# Single substitutions in a minibinder against a bacterial antibiotic biosynthesis monooxygenase

A helical arginine, directly beside an aspartate, is the most distinctive residue of this site on a bacterial antibiotic biosynthesis monooxygenase. The site also takes in a nearby stretch of valines, prolines and alanines. Every structure and binding outcome described here is computed, and none is measured.

Target sequence: MLKRIWRGWTTPANADAYEELLRSTIFPGIKDRAIPGFVAIELLRRPLDTEVEFVTMMTFTDDNAVINFAGPSKEAVVPPAARKLLSRYETHAAQYELRIG

Starting sequence of the 65-residue binder: QYITKEQAFDYAVAFLGLNRSQEKELEKYLEENPEIDLSEYSDEELYKELKKLKKVIEKLMKENQ

Here is the predicted structure of the unmutated complex.
């Protein structure tokens, strides 16, 4: 099992709109792809001093499933509405092997 | 499912896994083909249309290289 972890940050004012965009639109689109080896997608949220941090955590069975999702570059796919709401975000997600879980 | 044009476009980008270049090509294609309104499709019709659009975008980008 592999975890793909991607971080983005919003202003406090944009945080609820960003989360709703993911819930209503972006995460459904990803799930509806039905990529073989895609297991789950989860969103974590943490307030910071001047920003709100969001972690998108995806679970895949293997590296081929991740490549099928993000291509060989594994660059983040960030739709226009998400780009408008995010103050900053990582250009690449981090990939981890799941050892305990 | 009732959605706005912006929501339909964002869904399409996520569903098709489009990079920035593919996203720009899709936007251009929809501007040139206004009869295609992704927000007016039912869920079933949207899936079918998106699969067609991915093939169209891939072909257009290949021709424009």
């Amino acid at each position: 099992m592999l975890k793909r972890i991607w971080r983005g940050w919003t202003t406090p004012a944009n945080a609820d709109a960003y989360e709703e965009l993911l819930r209503s639109t972006i995460f459904p689109g990803i799930k509806d792809r039905a990529i073989p080896g895609f297991v789950a997608i989860e969103l974590l949220r943490r307030p910071l001093d001047t920003e709100v941090e969001f972690v998108t955590m995806m679970t895949f069975t293997d590296d081929n499933a991740v490549i099928n999702f993000a291509g060989p570059s594994k660059e983040a796919v960030v739709p226009p509405a998400a780009r408008k709401l995010l103050s900053r975000y990582e250009t690449h997600a981090a990939q981890y092997e799941l050892r305990i879980g | 499912q009732y959605i706005t044009k912006e929501q339909a476009f964002d869904y399409a980008v996520a569903f098709l896994g489009l990079n920035r270049s593919q996203e720009k090509e899709l936007e251009k294609y929809l501007e040139e083909n206004p009869e295609i309104d992704l927000s007016e499709y039912s869920d079933e019709e949207l899936y079918k249309e998106l699969k067609k659009l991915k093939k169209v975008i891939e072909k257009l980008m290949k021709e424009n290289q």

Each step makes one substitution in the reference, meaning the best binder so far, and is compared with it.

## Step 1: phenylalanine in place of Leu18

The Phe18 mutant is predicted to bind the target less avidly than the reference, here the starting design. An aromatic ring replaces a branched side chain in a binder loop. Neither design can be placed reliably on the target, so contacts offer no explanation. Leu18 stays.

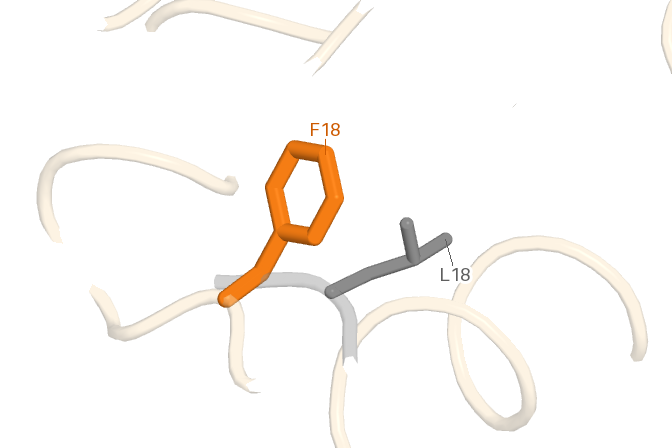
Phenylalanine (orange) in place of Leu18 (gray), with no target residue (blue in the close-ups) near enough to draw. Dashes in these pictures mark polar contacts in a single prediction; the text counts only contacts that most of the models share.

## Step 2: tyrosine in place of Asp10

Tyrosine at position 10 is expected to render the binder less potent at binding the target. The first helix trades a small acidic side chain for a large aromatic one, but the binding geometry is uncertain with either. Asp10 is retained.

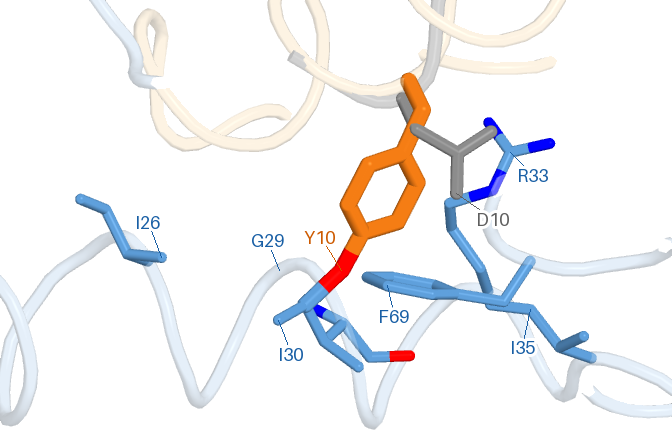
Tyrosine in place of Asp10, with the old binder laid onto the new pose, near target Ile26, Gly29, Ile30, Arg33, Ile35 and Phe69.

## Step 3: glutamate in place of Tyr47

If glutamate replaces Tyr47, the binder is predicted to bind the target worse. Its third helix loses a ring and gains a negative charge. Without a dependable complex for either design, the loss cannot be traced to a contact. Tyr47 stays.

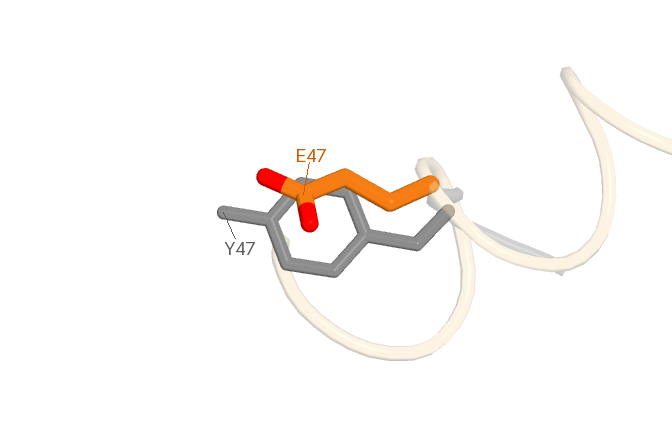
Glutamate in place of Tyr47, with the old binder laid onto the new pose and no target residue close enough to draw.

## Step 4: glutamate in place of Tyr11

The Glu11 mutant is expected to bind less avidly than the reference. An acid replaces an aromatic side chain in the first helix, and how the binder meets the target remains unresolved. The substitution is dropped.

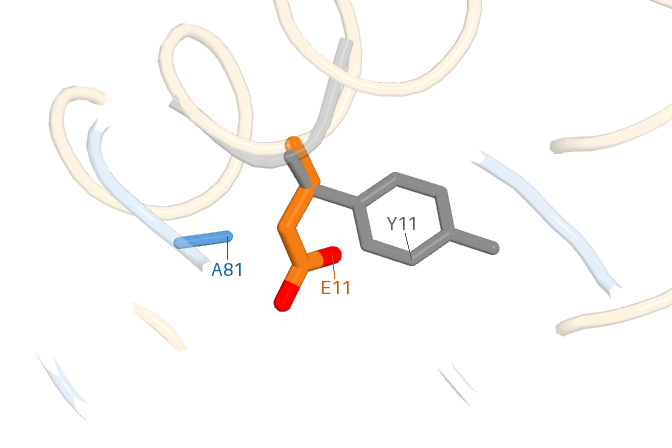
Glutamate in place of Tyr11, with the old binder laid onto the new pose, near target Ala81.

## Step 5: arginine in place of Tyr11

Arginine at position 11 lowers the binder's predicted potency, and no reliable placement emerges. Both a negative and a positive replacement fare worse than tyrosine, which suggests that an uncharged ring suits this position. Tyr11 is kept.

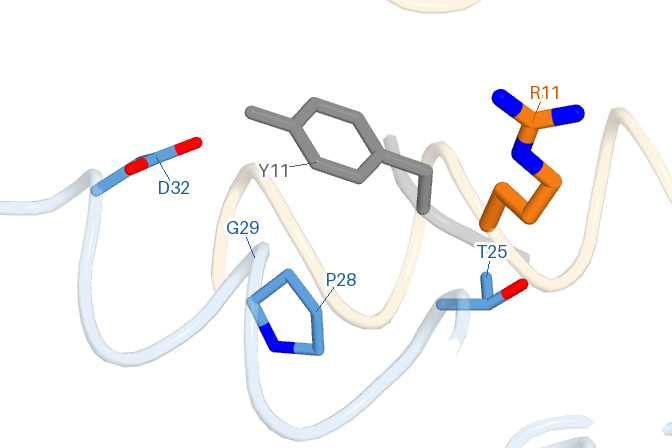
Arginine in place of Tyr11, near target Thr25, Pro28, Gly29 and Asp32.

## Step 6: phenylalanine in place of Ile3

If phenylalanine replaces Ile3, the binder is predicted to bind far better. The complex now has a well-defined arrangement, in which Phe3, in the loop before the first helix, only grazes target Ser24 and Thr25. So light a contact hardly explains the gain. The larger ring may instead help to settle the binder's own structure. This variant becomes the reference.

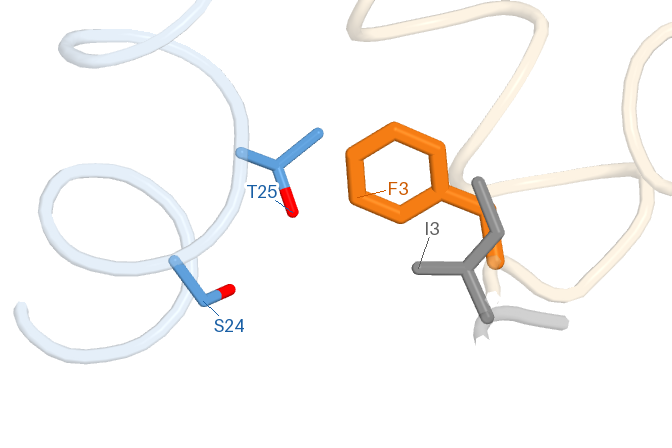
Phenylalanine in place of Ile3, beside target Ser24 and Thr25.

## Step 7: lysine in place of Arg20

The Lys20 mutant is predicted to bind far less avidly than the reference. Arg20, in the binder's second helix, rests against target Arg83 despite their shared charge, whereas the lysine variant cannot be positioned with confidence. The flat guanidinium groups of arginines can stack, so lysine may keep the repulsion without the compensating contact. Arg20 stays.

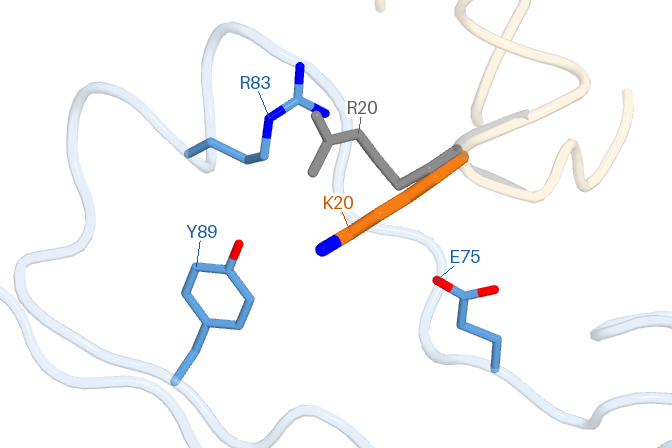
Lysine in place of Arg20, with the variant laid onto the earlier pose, near target Glu75, Arg83 and Tyr89.

## Step 8: lysine in place of Asp43

Lysine at position 43 is expected to render the binder more potent. Asp43, in the third helix, has no persistent contact with the target, while Lys43 forms a salt bridge with target Asp32. Binder Tyr47 gives up its hydrogen bond and packing with that aspartate to lie against target Arg33, and binder Tyr11 leaves target Thr25. The new charge pair probably outweighs these losses. Lys43 is carried forward.

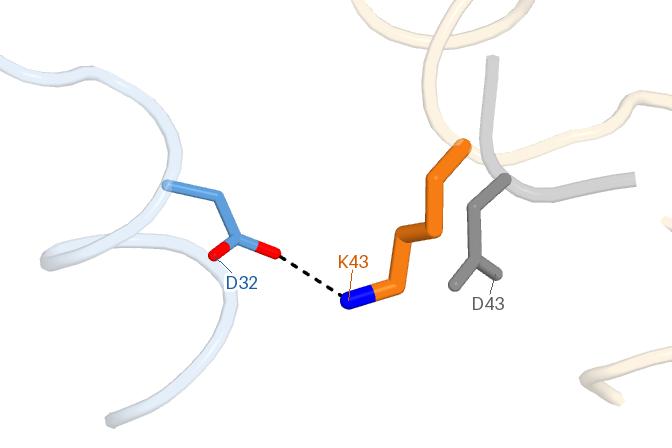
Lysine in place of Asp43, beside target Asp32.

## Step 9: tyrosine in place of Asp10

If tyrosine replaces Asp10 in the current reference, predicted binding is far worse. The aspartate lies against target Pro79 and Ala81 and hydrogen-bonds to the Ala81 backbone. Tyrosine touches target Leu21 and Ala81 but lacks that bond.

Binder Gln7 and Ala14 gain contacts with target Thr25 and Gly29, while binder Phe9, Val13 and Tyr47 lose theirs with target Pro80, Pro79 and Arg33, respectively. The short carboxylate appears to hold the first helix against the prolines, and it is retained.

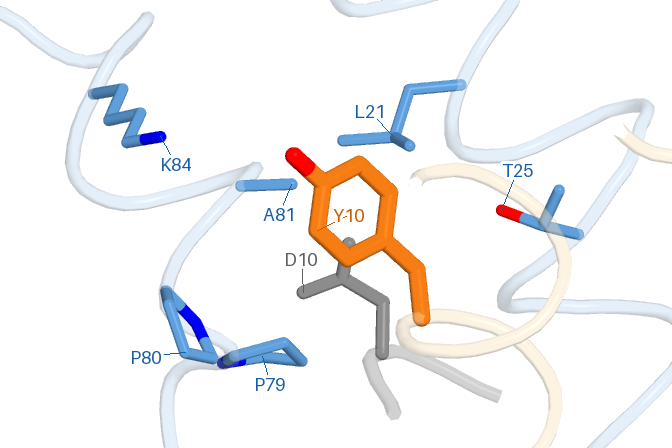
Tyrosine in place of Asp10, near target Leu21, Thr25, Pro79, Pro80, Ala81 and Lys84.

## Step 10: tyrosine in place of Val13

The Tyr13 mutant is expected to bind far less avidly than the reference. Val13, in the first helix, sits against target Pro79, and tyrosine extends this contact to Pro80. However, binder Phe9 loses target Pro80, and binder Asp10 exchanges target Pro79 and its bond to the Ala81 backbone for contact with target Leu21 and Thr25. The ring seems to crowd its neighbours out of better interactions. Val13 stays.

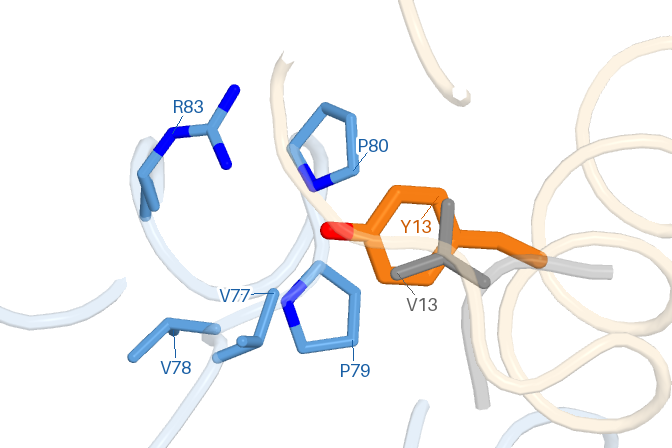
Tyrosine in place of Val13, near target Val77, Val78, Pro79, Pro80 and Arg83.

## Step 11: glutamine in place of Glu23

Glutamine at position 23 is predicted to render the binder neither more nor less potent. Glu23, in the second helix, touches target Pro80 and forms a salt bridge with target Arg83. Glutamine instead hydrogen-bonds to that arginine and to the backbone of target Val78. The exchange appears even, suggesting that the charge is dispensable. The reference keeps Glu23.

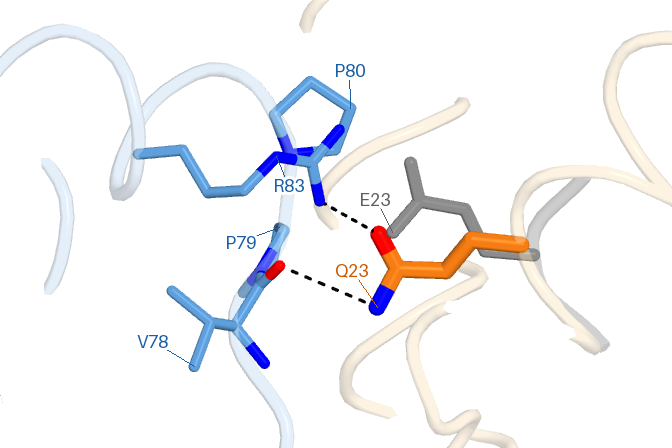
Glutamine in place of Glu23, near target Val78, Pro79, Pro80 and Arg83.

## Step 12: lysine in place of Glu40

If lysine replaces Glu40, the binder is expected to bind better. Neither side chain at this loop position contacts the target consistently, so the interface does not explain the gain. One possibility is that lysine eases repulsion within an acidic stretch of the binder. Lys40 joins the reference.

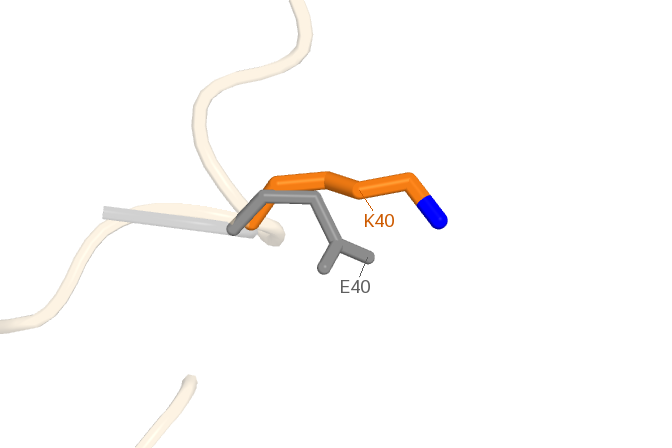
Lysine in place of Glu40, with no target residue close enough to draw.

## Step 13: tyrosine in place of Phe15

The Tyr15 mutant is predicted to bind less avidly than the reference. From the first helix, either ring lies across target Gly29, Asp32 and Arg33, and the backbone hydrogen bond to that arginine persists. Binder Tyr47, though, leaves target Arg33 and hydrogen-bonds to target Asp32. That rearrangement, or the cost of partly burying a hydroxyl, may account for the loss. Phe15 is kept.

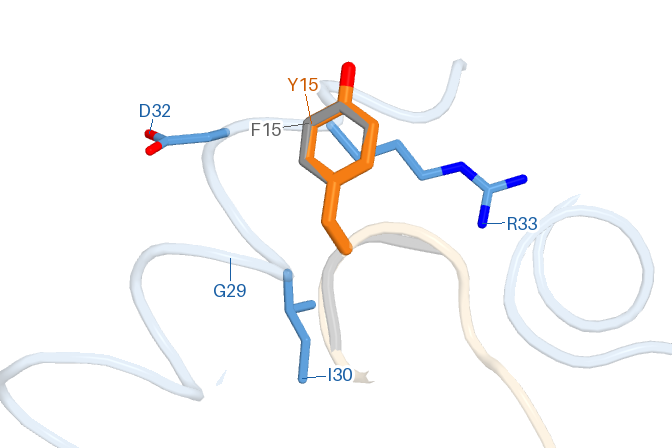
Tyrosine in place of Phe15, near target Gly29, Ile30, Asp32 and Arg33.

## Step 14: arginine in place of Phe15

Arginine at position 15 is expected to render the binder far less potent. It touches target Thr25 and forms a salt bridge with target Asp32, but the contacts with target Gly29 and Arg33 disappear and the binder shifts.

Binder Glu6 and Asp10 now pair with target Lys84, and binder Val13 meets target Pro80. Meanwhile binder Phe9 loses that proline, and Asp10 loses target Pro79 and its bond to target Ala81. New salt bridges apparently cannot replace a ring fitted over the flat patch that a helical glycine provides. Phe15 stays.

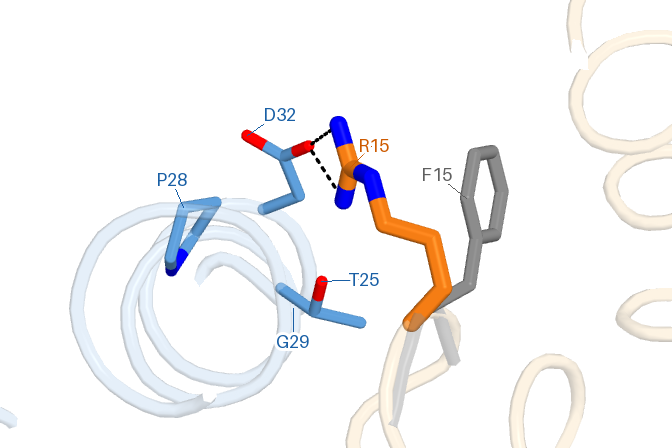
Arginine in place of Phe15, with the old binder laid onto the new pose, near target Thr25, Pro28, Gly29 and Asp32.

## Step 15: valine in place of Gly17

If valine replaces Gly17, the binder is predicted to bind far worse. The glycine, in the loop after the first helix, brushes target Arg33, Phe69, Ala70 and Val77. With valine, the binder has no dependable placement. A branched side chain may not fit this space, or may resist a turn that glycine makes easily. Gly17 is retained.

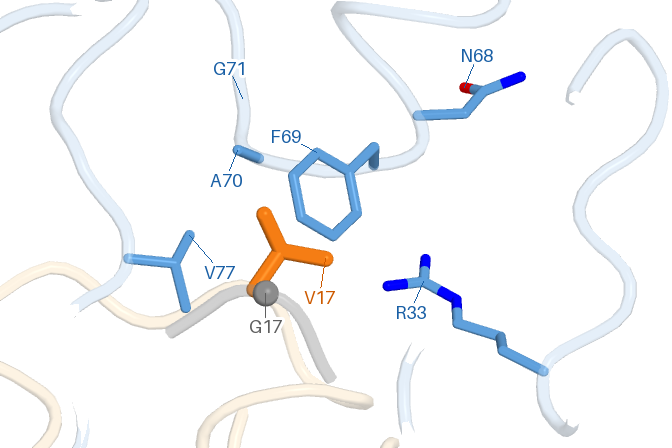
Valine in place of Gly17, with the variant laid onto the earlier pose, near target Arg33, Phe69, Ala70 and Val77.

## Step 16: methionine in place of Gln7

The Met7 mutant is expected to bind less avidly than the reference. At this first-helix position, both the polar amide and the hydrophobic methionine only skim target Thr25, leaving the decline unexplained. Gln7 stays.

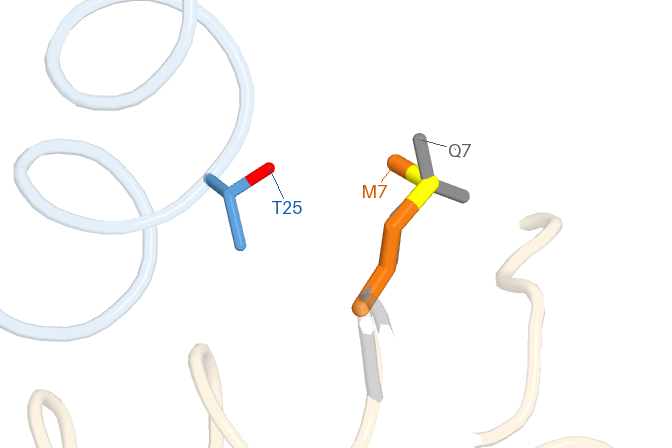
Methionine in place of Gln7, beside target Thr25.

## Step 17: tyrosine in place of Glu23

Tyrosine at position 23 sharply lowers the binder's predicted potency. It keeps contact with target Pro80, reaches target Val77 and hydrogen-bonds to the Val78 backbone, but no longer engages target Arg83. Binder Phe3 settles on target Thr25, and binder Asp10 on target Ile26 and Pro80. However, binder Tyr11 loses its packing against target Asp32, and the backbones of binder Phe15 and Leu16 lose their bonds to target Arg33.

Since glutamine is tolerated, the likely cause is added bulk or the missing polar link to Arg83, rather than lost charge. Glu23 is kept.

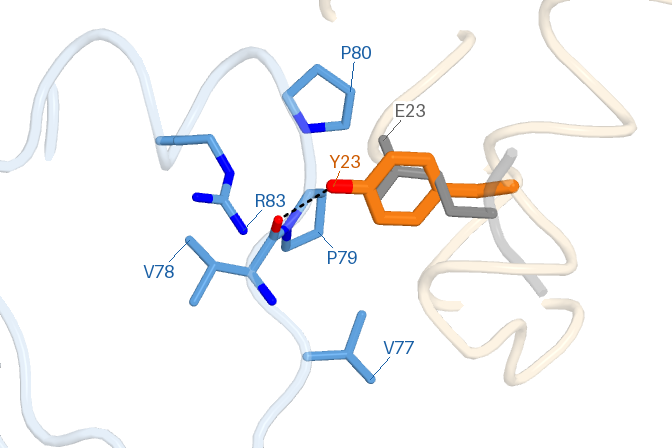
Tyrosine in place of Glu23, near target Val77, Val78, Pro79, Pro80 and Arg83.

## Step 18: lysine in place of Arg20

If lysine replaces Arg20 in the current reference, the binder is predicted to bind far worse. Lys20 remains near the positive charge of target Arg83 but lacks the close packing that arginine achieves. This supports the inference from step 7 that shape matters here. Arg20 stays.

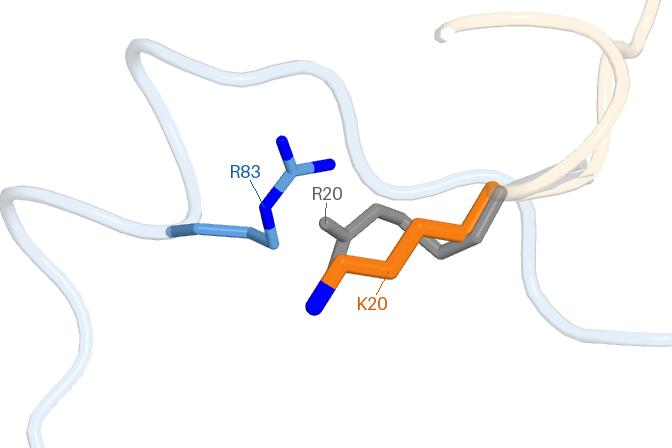
Lysine in place of Arg20, beside target Arg83.

## Step 19: methionine in place of Tyr41

The Met41 mutant is expected to bind more avidly than the reference. This loop position makes no lasting target contact with either residue. Flexible methionine might fit the binder's own fold better, but the contacts give no evidence for that. Met41 is carried forward.

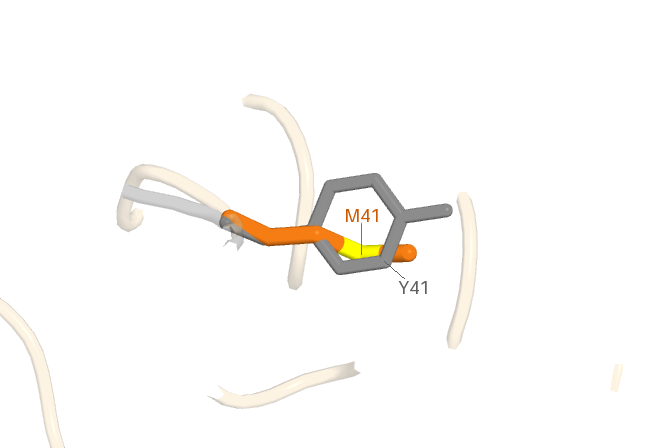
Methionine in place of Tyr41, with no target residue close enough to draw.

## The design with Phe3, Lys40, Met41 and Lys43

The best variant of the series combines these four substitutions. It has a confidently modelled interface and is predicted to bind far better than the starting design.

Final sequence: QYFTKEQAFDYAVAFLGLNRSQEKELEKYLEENPEIDLSKMSKEELYKELKKLKKVIEKLMKENQ

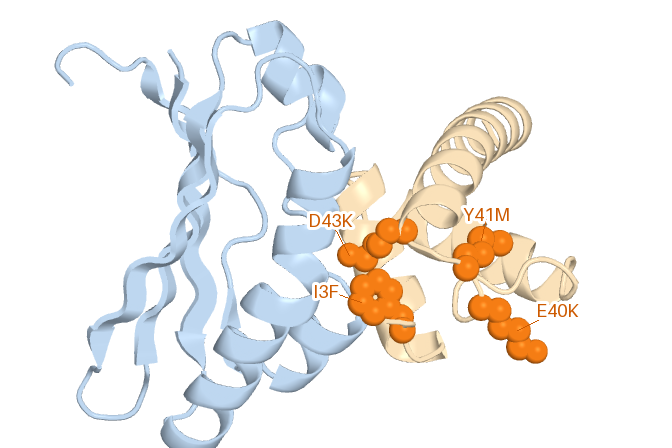
The final complex, with the target pale blue, the binder pale orange and the side chains that differ from the start as orange spheres.

## What this target wants from a binder

The predictions favor a binder whose first helix spans two target patches. On the helical patch, binder Tyr11 and Phe15 cover target Gly29 and its neighbours, with Tyr11 hydrogen-bonding to target Asp32, while binder Ala14 meets target Ile26. Target Arg33 bonds to the binder backbone at positions 15 and 16 and lies against binder Tyr47. Aromatic side chains are favored at binder positions 11, 15 and 47, with phenylalanine preferred at 15, and lysine at 43 complements target Asp32.

On the patch from target Pro79 to Ala81, the predictions favor compact residues alongside binder Phe9: aspartate at 10 to bond to the target backbone, and valine at 13. Target Arg83 is best served by arginine at binder position 20 and glutamate or glutamine at 23. The binder's connecting loop favors glycine at 17, and its Asn19 hydrogen-bonds to target Glu75, although no step tests that contact. Binder Phe3, Lys40 and Met41 improve predicted binding with little or no direct contact.

The predictions disfavor tyrosine at binder positions 10, 13 and 23, charged replacements for the rings at 11, 15 and 47, valine at 17 and lysine at 20. Several disfavored variants gain contacts while losing backbone hydrogen bonds with target Arg33 or Ala81, which suggests preserving those bonds before adding surface or salt bridges.